The target is a bacterial TfoX N-terminal domain-containing protein.

Target sequence: MAAKTPKALDELTRTLLDRIEAHLPAGDLREAAMFGTHAVMVDEVMVIAVRKDHSLLVRVDADDDAALVARPEASRPDMGPRRSMGVGWIQVDAASLDDDGVLDFWVGQARRRFERHGPGTQPTA

Starting minibinder sequence: SLPEKIRQARDALELAKEDLAAFKDYMISQVGKAGSGKSEAQIRREAQAEYERLIRERVRRKLARLQ

All structures and outcomes here are computed predictions, and none has been tested in the laboratory.

The first mutant, Asp11Arg in the binder's first helix, is predicted to strengthen binding. Asp11 has no stable partner, whereas the arginine hydrogen bonds to the backbone of target His117 and lies against Pro119. Its greater reach probably lets it engage this stretch of the target. Binder Gln8 and Leu15 also gain contacts, with target Pro119 and Val45 respectively. This becomes the best design so far.

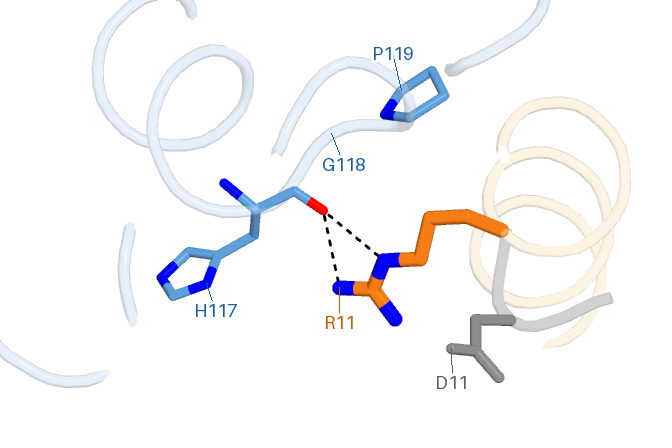
Asp11Arg beside target His117, Gly118 and Pro119, with the old side chain gray, the new one orange and target residues blue. In every panel, a dashed line is a polar contact in that particular model; the text goes by what most predictions agree on, which may be fewer bonds.

Adding Asp25Trp and Glu50Ile is predicted to weaken binding greatly. Binder Asp25 only grazes target Met79 and Arg83, while Glu50, in the binder's second helix, rests on target Phe35 and hydrogen bonds to its backbone. Isoleucine's side chain cannot form that bond, but the mutant has no reliable placement on the target, and either mutation could be responsible. Both are dropped.

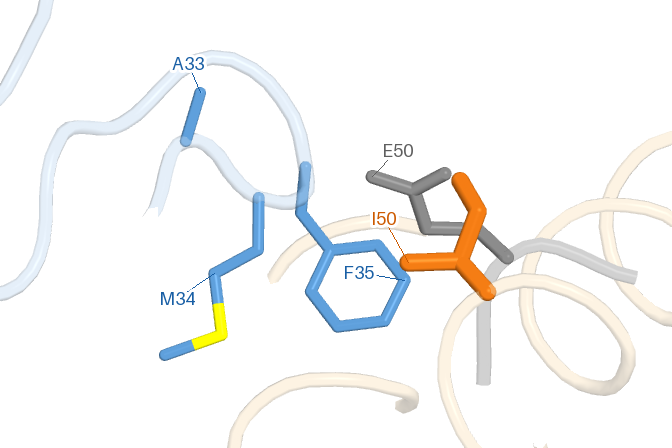
Glu50Ile with target Ala33, Met34 and Phe35.

Leu15Ile with Lys24Tyr is predicted to weaken binding and is set aside. Isoleucine keeps leucine's contacts with target Val45 and Gly118, but tyrosine hardly meets target Phe35, on which the lysine rests. Poorer packing there may matter, as may isoleucine's lower preference for helices; this pair cannot separate the two.

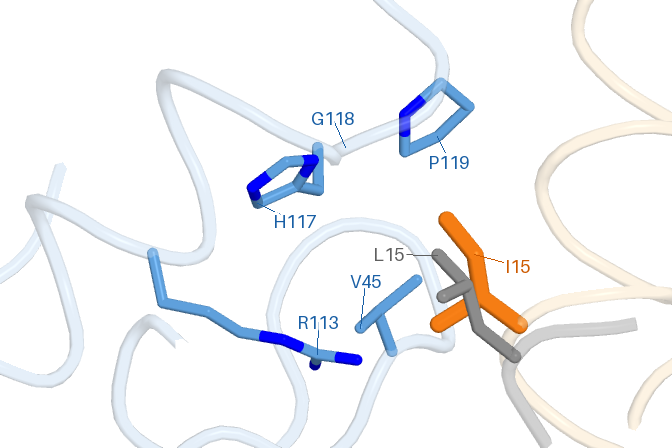
Leu15Ile among target Val45, Arg113, His117, Gly118 and Pro119.

Leu20Arg, in the first helix, is predicted to weaken binding sharply. The leucine sits against target Met34, and with arginine the binder can no longer be positioned with confidence. The likely problem is a charge pushed into a nonpolar contact, where it would shed water with nothing to compensate. Leu20 stays.

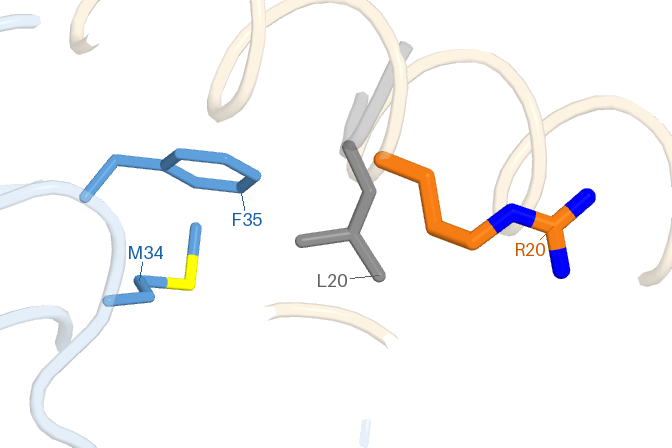
Leu20Arg laid onto the earlier design's pose, near target Met34 and Phe35.

Together, Asp25Glu and Met27Lys are predicted to strengthen binding, and both are carried forward. Glutamate, one carbon longer than aspartate, turns a marginal contact with target Arg83 into a salt bridge. Lysine lies against target Phe35 as methionine does, presumably through the hydrocarbon part of its chain. The bridge is a plausible source of the gain, though neither mutation is tested alone.

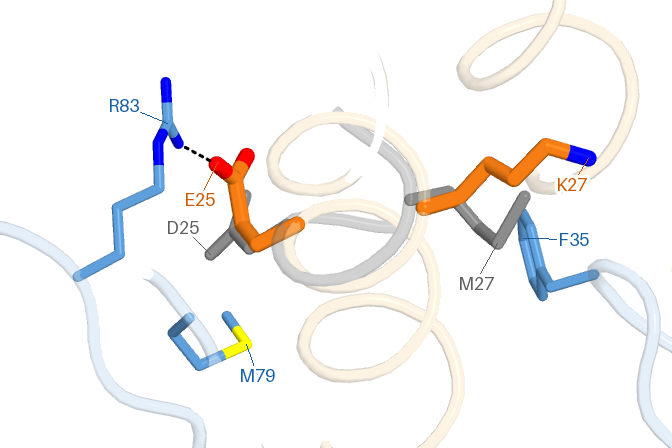
Asp25Glu and Met27Lys with target Phe35, Met79 and Arg83.

The next mutant combines Glu25Trp and Leu54Val, and is predicted to weaken binding severely. No trustworthy bound arrangement emerges, so we can reason only from the old contacts. Tryptophan cannot keep the salt bridge to target Arg83, and valine may be too short to replace leucine against target Met34 and Phe35. Neither is kept.

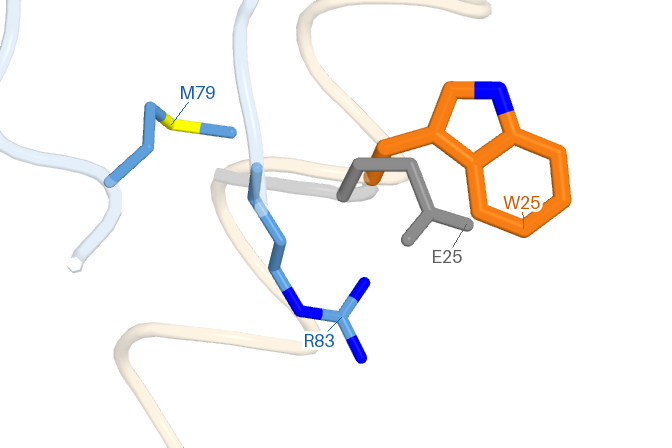
Glu25Trp overlaid on the earlier design's pose, beside target Met79 and Arg83.

In the second helix, Arg58Val is predicted to strengthen binding. The arginine touches target Met41 but also brings its positive charge close to target Arg30. Valine only brushes target Arg30 and Glu44, and binder Leu20 and Phe23 lose some packing. Relief of charge repulsion therefore seems to outweigh the lost contact. Val58 joins the best design so far.

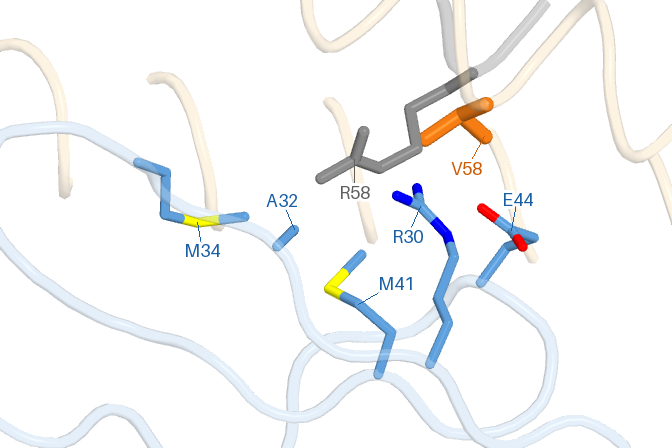
Arg58Val near target Arg30, Ala32, Met34, Met41 and Glu44.

With Leu54Gln, binding is predicted to weaken. Leucine spans target Met34 and Phe35, while glutamine retains only Met34. Small gains at binder Glu50 and Lys62 apparently do not make up for placing a polar amide on this greasy patch, and the leucine remains.

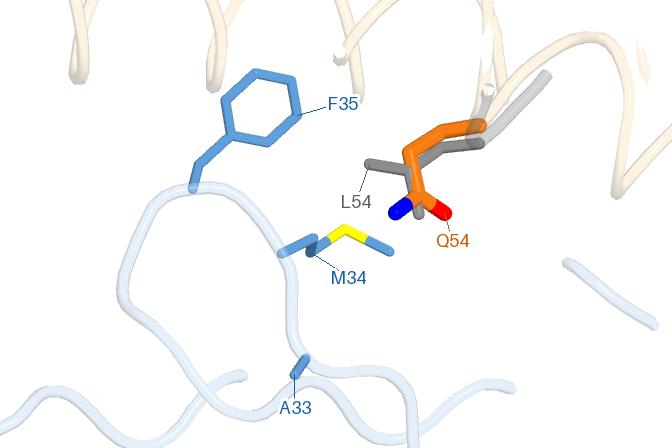
Leu54Gln beside target Ala33, Met34 and Phe35.

Val58Tyr is predicted to weaken binding by a wide margin, so valine is retained. The tyrosine settles against target Glu44, which valine scarcely reaches, and binder Phe23 regains target Met46 and Trp89. These contacts do not explain the loss. Since valine outperforms both arginine and tyrosine, the site may simply suit a small side chain.

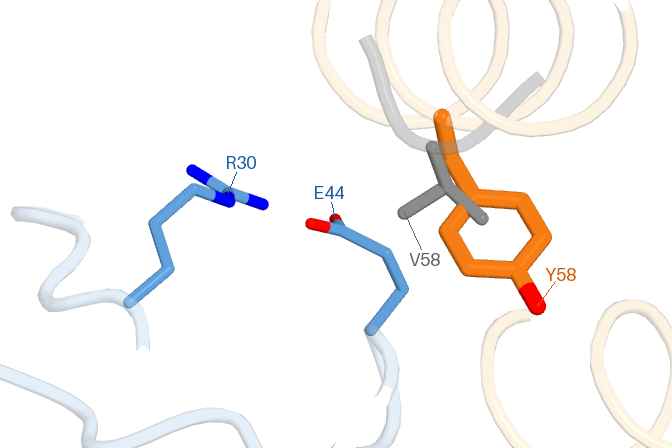
Val58Tyr with target Arg30 and Glu44.

Near the binder's C terminus, Arg65Lys leaves predicted binding about the same and is not adopted. Arginine forms salt bridges with target Asp28, Asp43 and Glu44, whereas lysine pairs only with Asp28. A positive charge near this acidic patch may matter more than the exact pairings.

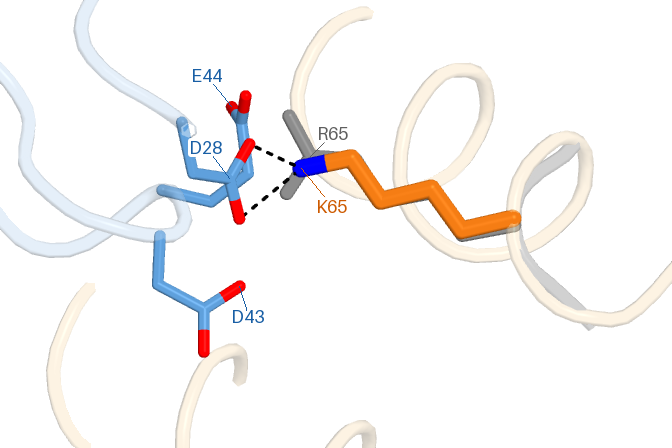
Arg65Lys facing target Asp28, Asp43 and Glu44.

Back in the first helix, Leu15Gln is predicted to weaken binding. Glutamine keeps target Val45 and trades contact with Gly118 for a hydrogen bond to the His117 backbone. Meanwhile binder Arg11 loses its own bond to that backbone, and binder Asp19 loses its salt bridge to target Arg113. The new polar contact seems to come at the expense of existing ones, and Leu15 stays.

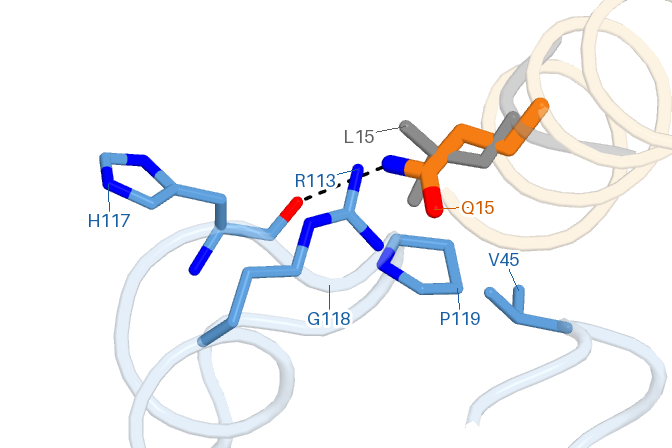
Leu15Gln among target Val45, Arg113, His117, Gly118 and Pro119.

Pairing Asp19Thr with Glu50Gln is predicted to weaken binding greatly. Binder Asp19 forms salt bridges with target Arg59 and Arg113; threonine offers a hydrogen bond to Arg59 and touches target Met46 and Trp89. Glutamine preserves glutamate's contacts with target Phe35. The visible loss is thus at position 19, but both mutations remove a negative charge and either may contribute. The pair is discarded.

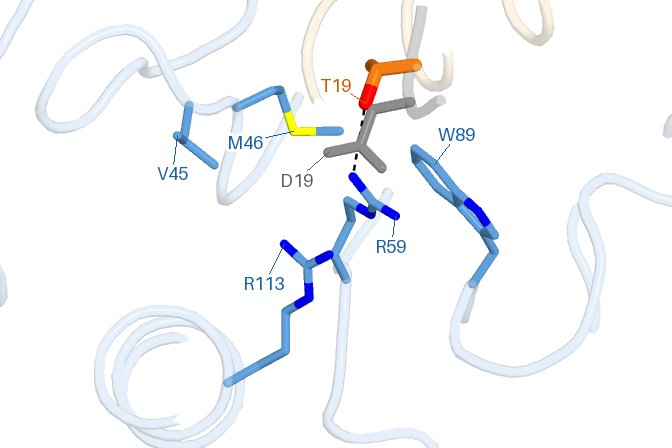
Asp19Thr with target Val45, Met46, Arg59, Trp89 and Arg113.

Asp19Ser with Phe23Met makes little difference to predicted binding. Serine also gives up the salt bridges, hydrogen bonding to target Arg59 instead. Methionine keeps target Phe35, Thr37 and Leu57, and exchanges Met34, Ala49 and Met85 for Met46 and Trp89. The charge at binder position 19 appears dispensable here, although one mutation could be offsetting the other. The best design so far is unchanged.

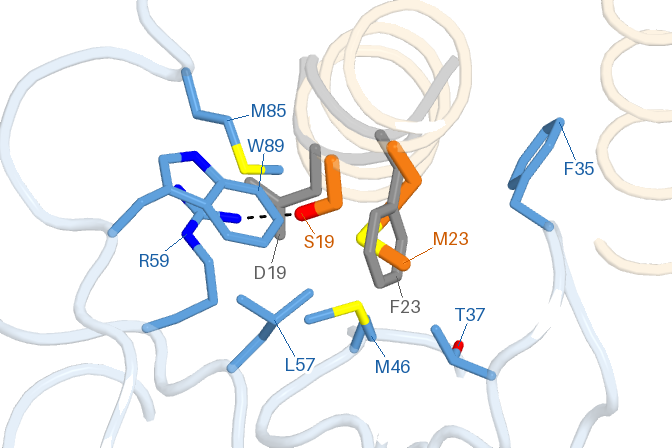
Phe23Met and Asp19Ser with target Phe35, Thr37, Met46, Leu57, Arg59, Met85 and Trp89.

For Arg11Asn plus Asp19Ile, binding is predicted to weaken drastically, and neither is kept. The shorter asparagine loses target His117 and Pro119, while isoleucine lies against target Met85 and Trp89 without pairing with the arginines. The binder shifts, and its Gln8 and Leu15 lose their packing too. Removing two polar anchors at once may loosen this part of the helix.

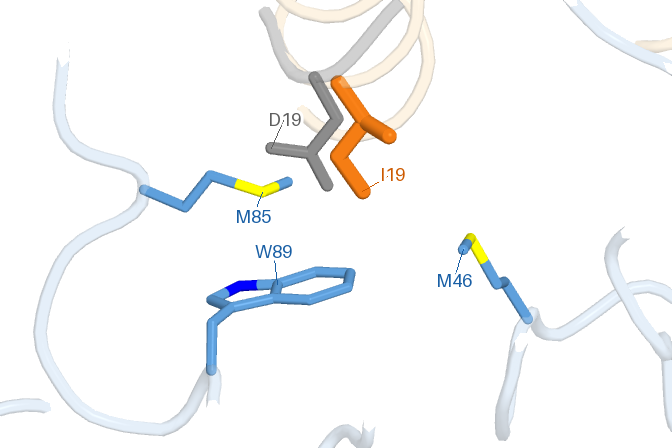
Asp19Ile near target Met46, Met85 and Trp89, with the old binder laid onto the new pose.

Combining Phe23Met and Lys62Leu is predicted to strengthen binding. The flexible methionine again leaves target Ala49 and Met85 for Met46 and Trp89, this time holding Met34 along with Phe35, Thr37 and Leu57. Leucine gives up lysine's salt bridge to target Asp43 but stays against Glu44, and binder Arg65 gains packing with Asp43. A better fit in the hydrophobic pocket could explain the gain, as could leucine's affinity for helical structure. Both mutations enter the best design so far.

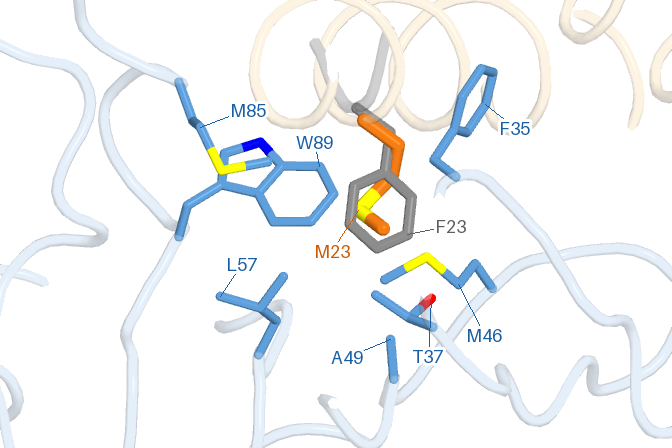
Phe23Met among target Phe35, Thr37, Met46, Ala49, Leu57, Met85 and Trp89.

On this background, Asp19Ser and Ser29Ala leave predicted binding essentially level and are not taken up. Binder Ser19 replaces the salt bridges with a hydrogen bond to target Arg59 and touches Met46 and Trp89. Alanine meets target Met79 just as Ser29 does. Serine's tolerance at position 19 in two mutants hints that the trouble with threonine and isoleucine lies in their branched shape, or in their companion mutations.

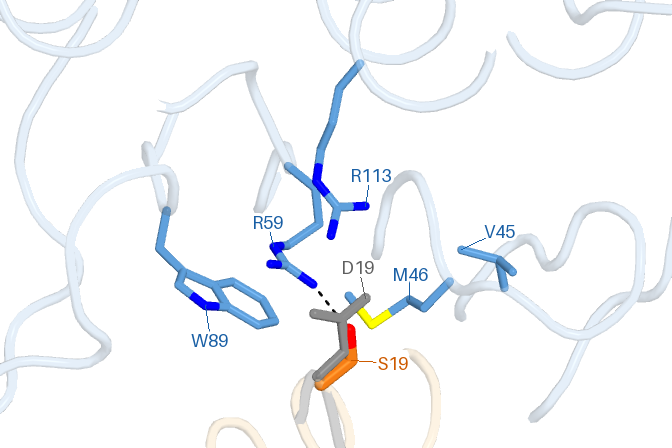
Asp19Ser beside target Val45, Met46, Arg59, Trp89 and Arg113.

Leu15Glu is predicted to weaken binding. Glutamate keeps target Val45, loses Gly118 and forms a salt bridge with Arg113, but binder Asp19 loses its bridge to that same arginine. Farther away, binder Glu25 gains a bridge to target Arg83 while binder Arg65 loses one to target Asp43. As with glutamine, a polar residue here seems to compete with its neighbors for partners, so leucine is retained.

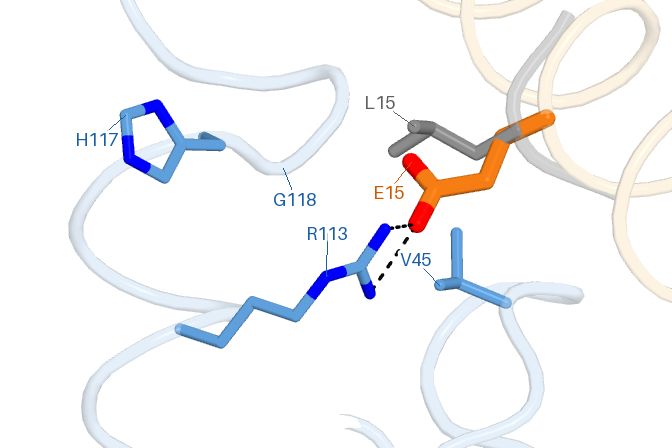
Leu15Glu with target Val45, Arg113, His117 and Gly118.

Tyr26Phe, in the first helix, has no appreciable effect on predicted binding. Either ring lies among target Arg51, Leu57, Pro77, Met79 and Met85. Removing the hydroxyl costs a hydrogen bond to target Arg51, but binder Gln30 supplies one instead. The ring probably does most of the work, and the design keeps its tyrosine.

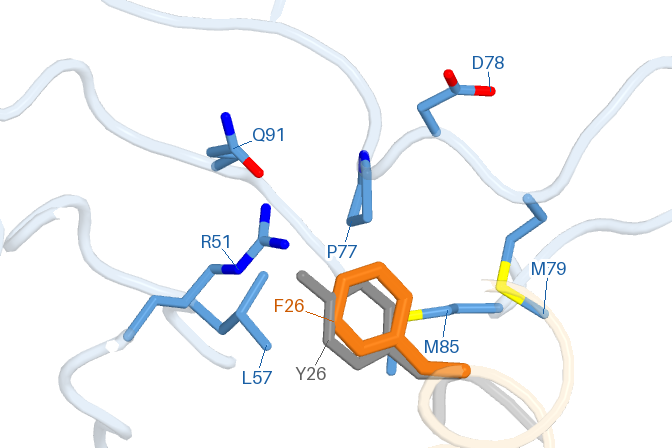
Tyr26Phe among target Arg51, Leu57, Pro77, Asp78, Met79, Met85 and Gln91.

Arg65Lys, now with leucine at binder position 62, is again predicted to neither strengthen nor weaken binding noticeably. Lysine holds the salt bridge to target Asp28 and lets go of Asp43, suggesting that the latter contact adds little. Arginine stays.

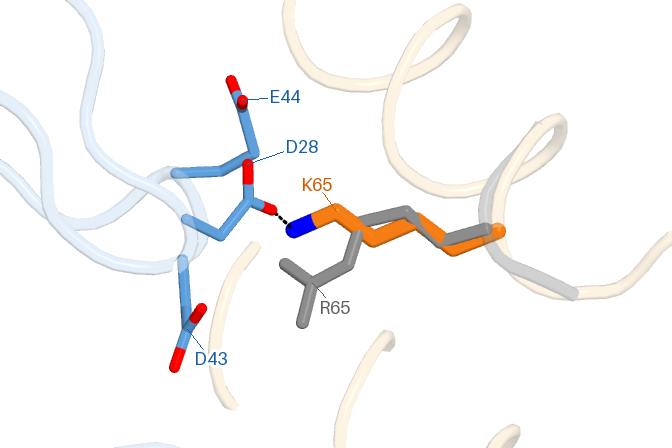
Arg65Lys near target Asp28, Asp43 and Glu44.

The best design overall carries Asp11Arg, Phe23Met, Asp25Glu, Met27Lys, Arg58Val and Lys62Leu. It is predicted to bind far more strongly than the starting design, and its interface is modelled with confidence.

Final sequence: SLPEKIRQARRALELAKEDLAAMKEYKISQVGKAGSGKSEAQIRREAQAEYERLIREVVRRLLARLQ

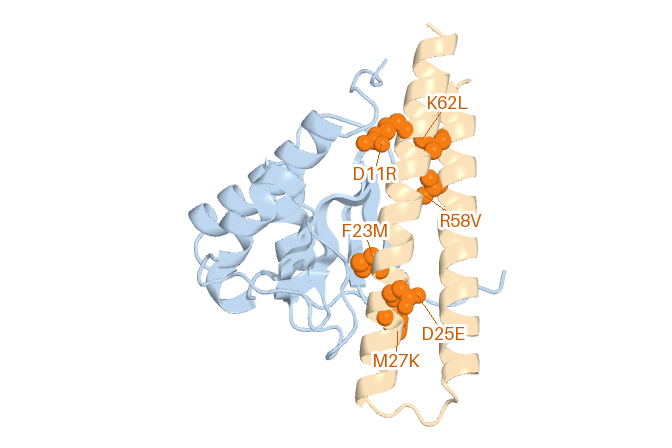
The final complex, with the target pale blue, the binder pale orange and side chains that differ from the start as orange spheres.

For this target, the predictions favor a nonpolar center carried mainly by the binder's first helix. Binder Leu20, joined by Leu54 from the second helix, covers the target's Met34 and Phe35 patch. Binder position 23 takes methionine or phenylalanine against target Phe35, Thr37 and Leu57, and position 26 takes tyrosine or phenylalanine beside target Met79 and Met85. Leucine is the favored choice at binder position 15, against target Val45.

Around that center, they favor binder Arg11 reaching the backbone of target His117, aspartate or serine at position 19 facing target Arg59, and a small side chain such as valine at 58. Arginine and lysine serve about equally at 65, near target Asp28. Binder Glu50 is worth keeping against target Phe35, though it is only ever changed alongside another residue. The support for binder Glu25, Lys27 and Leu62 likewise comes from paired mutations, and Glu25's salt bridge does not persist in the final model.

The predictions argue against polar or charged residues at binder positions 15, 20 and 54, and against arginine or a bulky ring at 58, near target Arg30. Less certainly, they disfavor tryptophan at 25 and threonine or isoleucine at 19.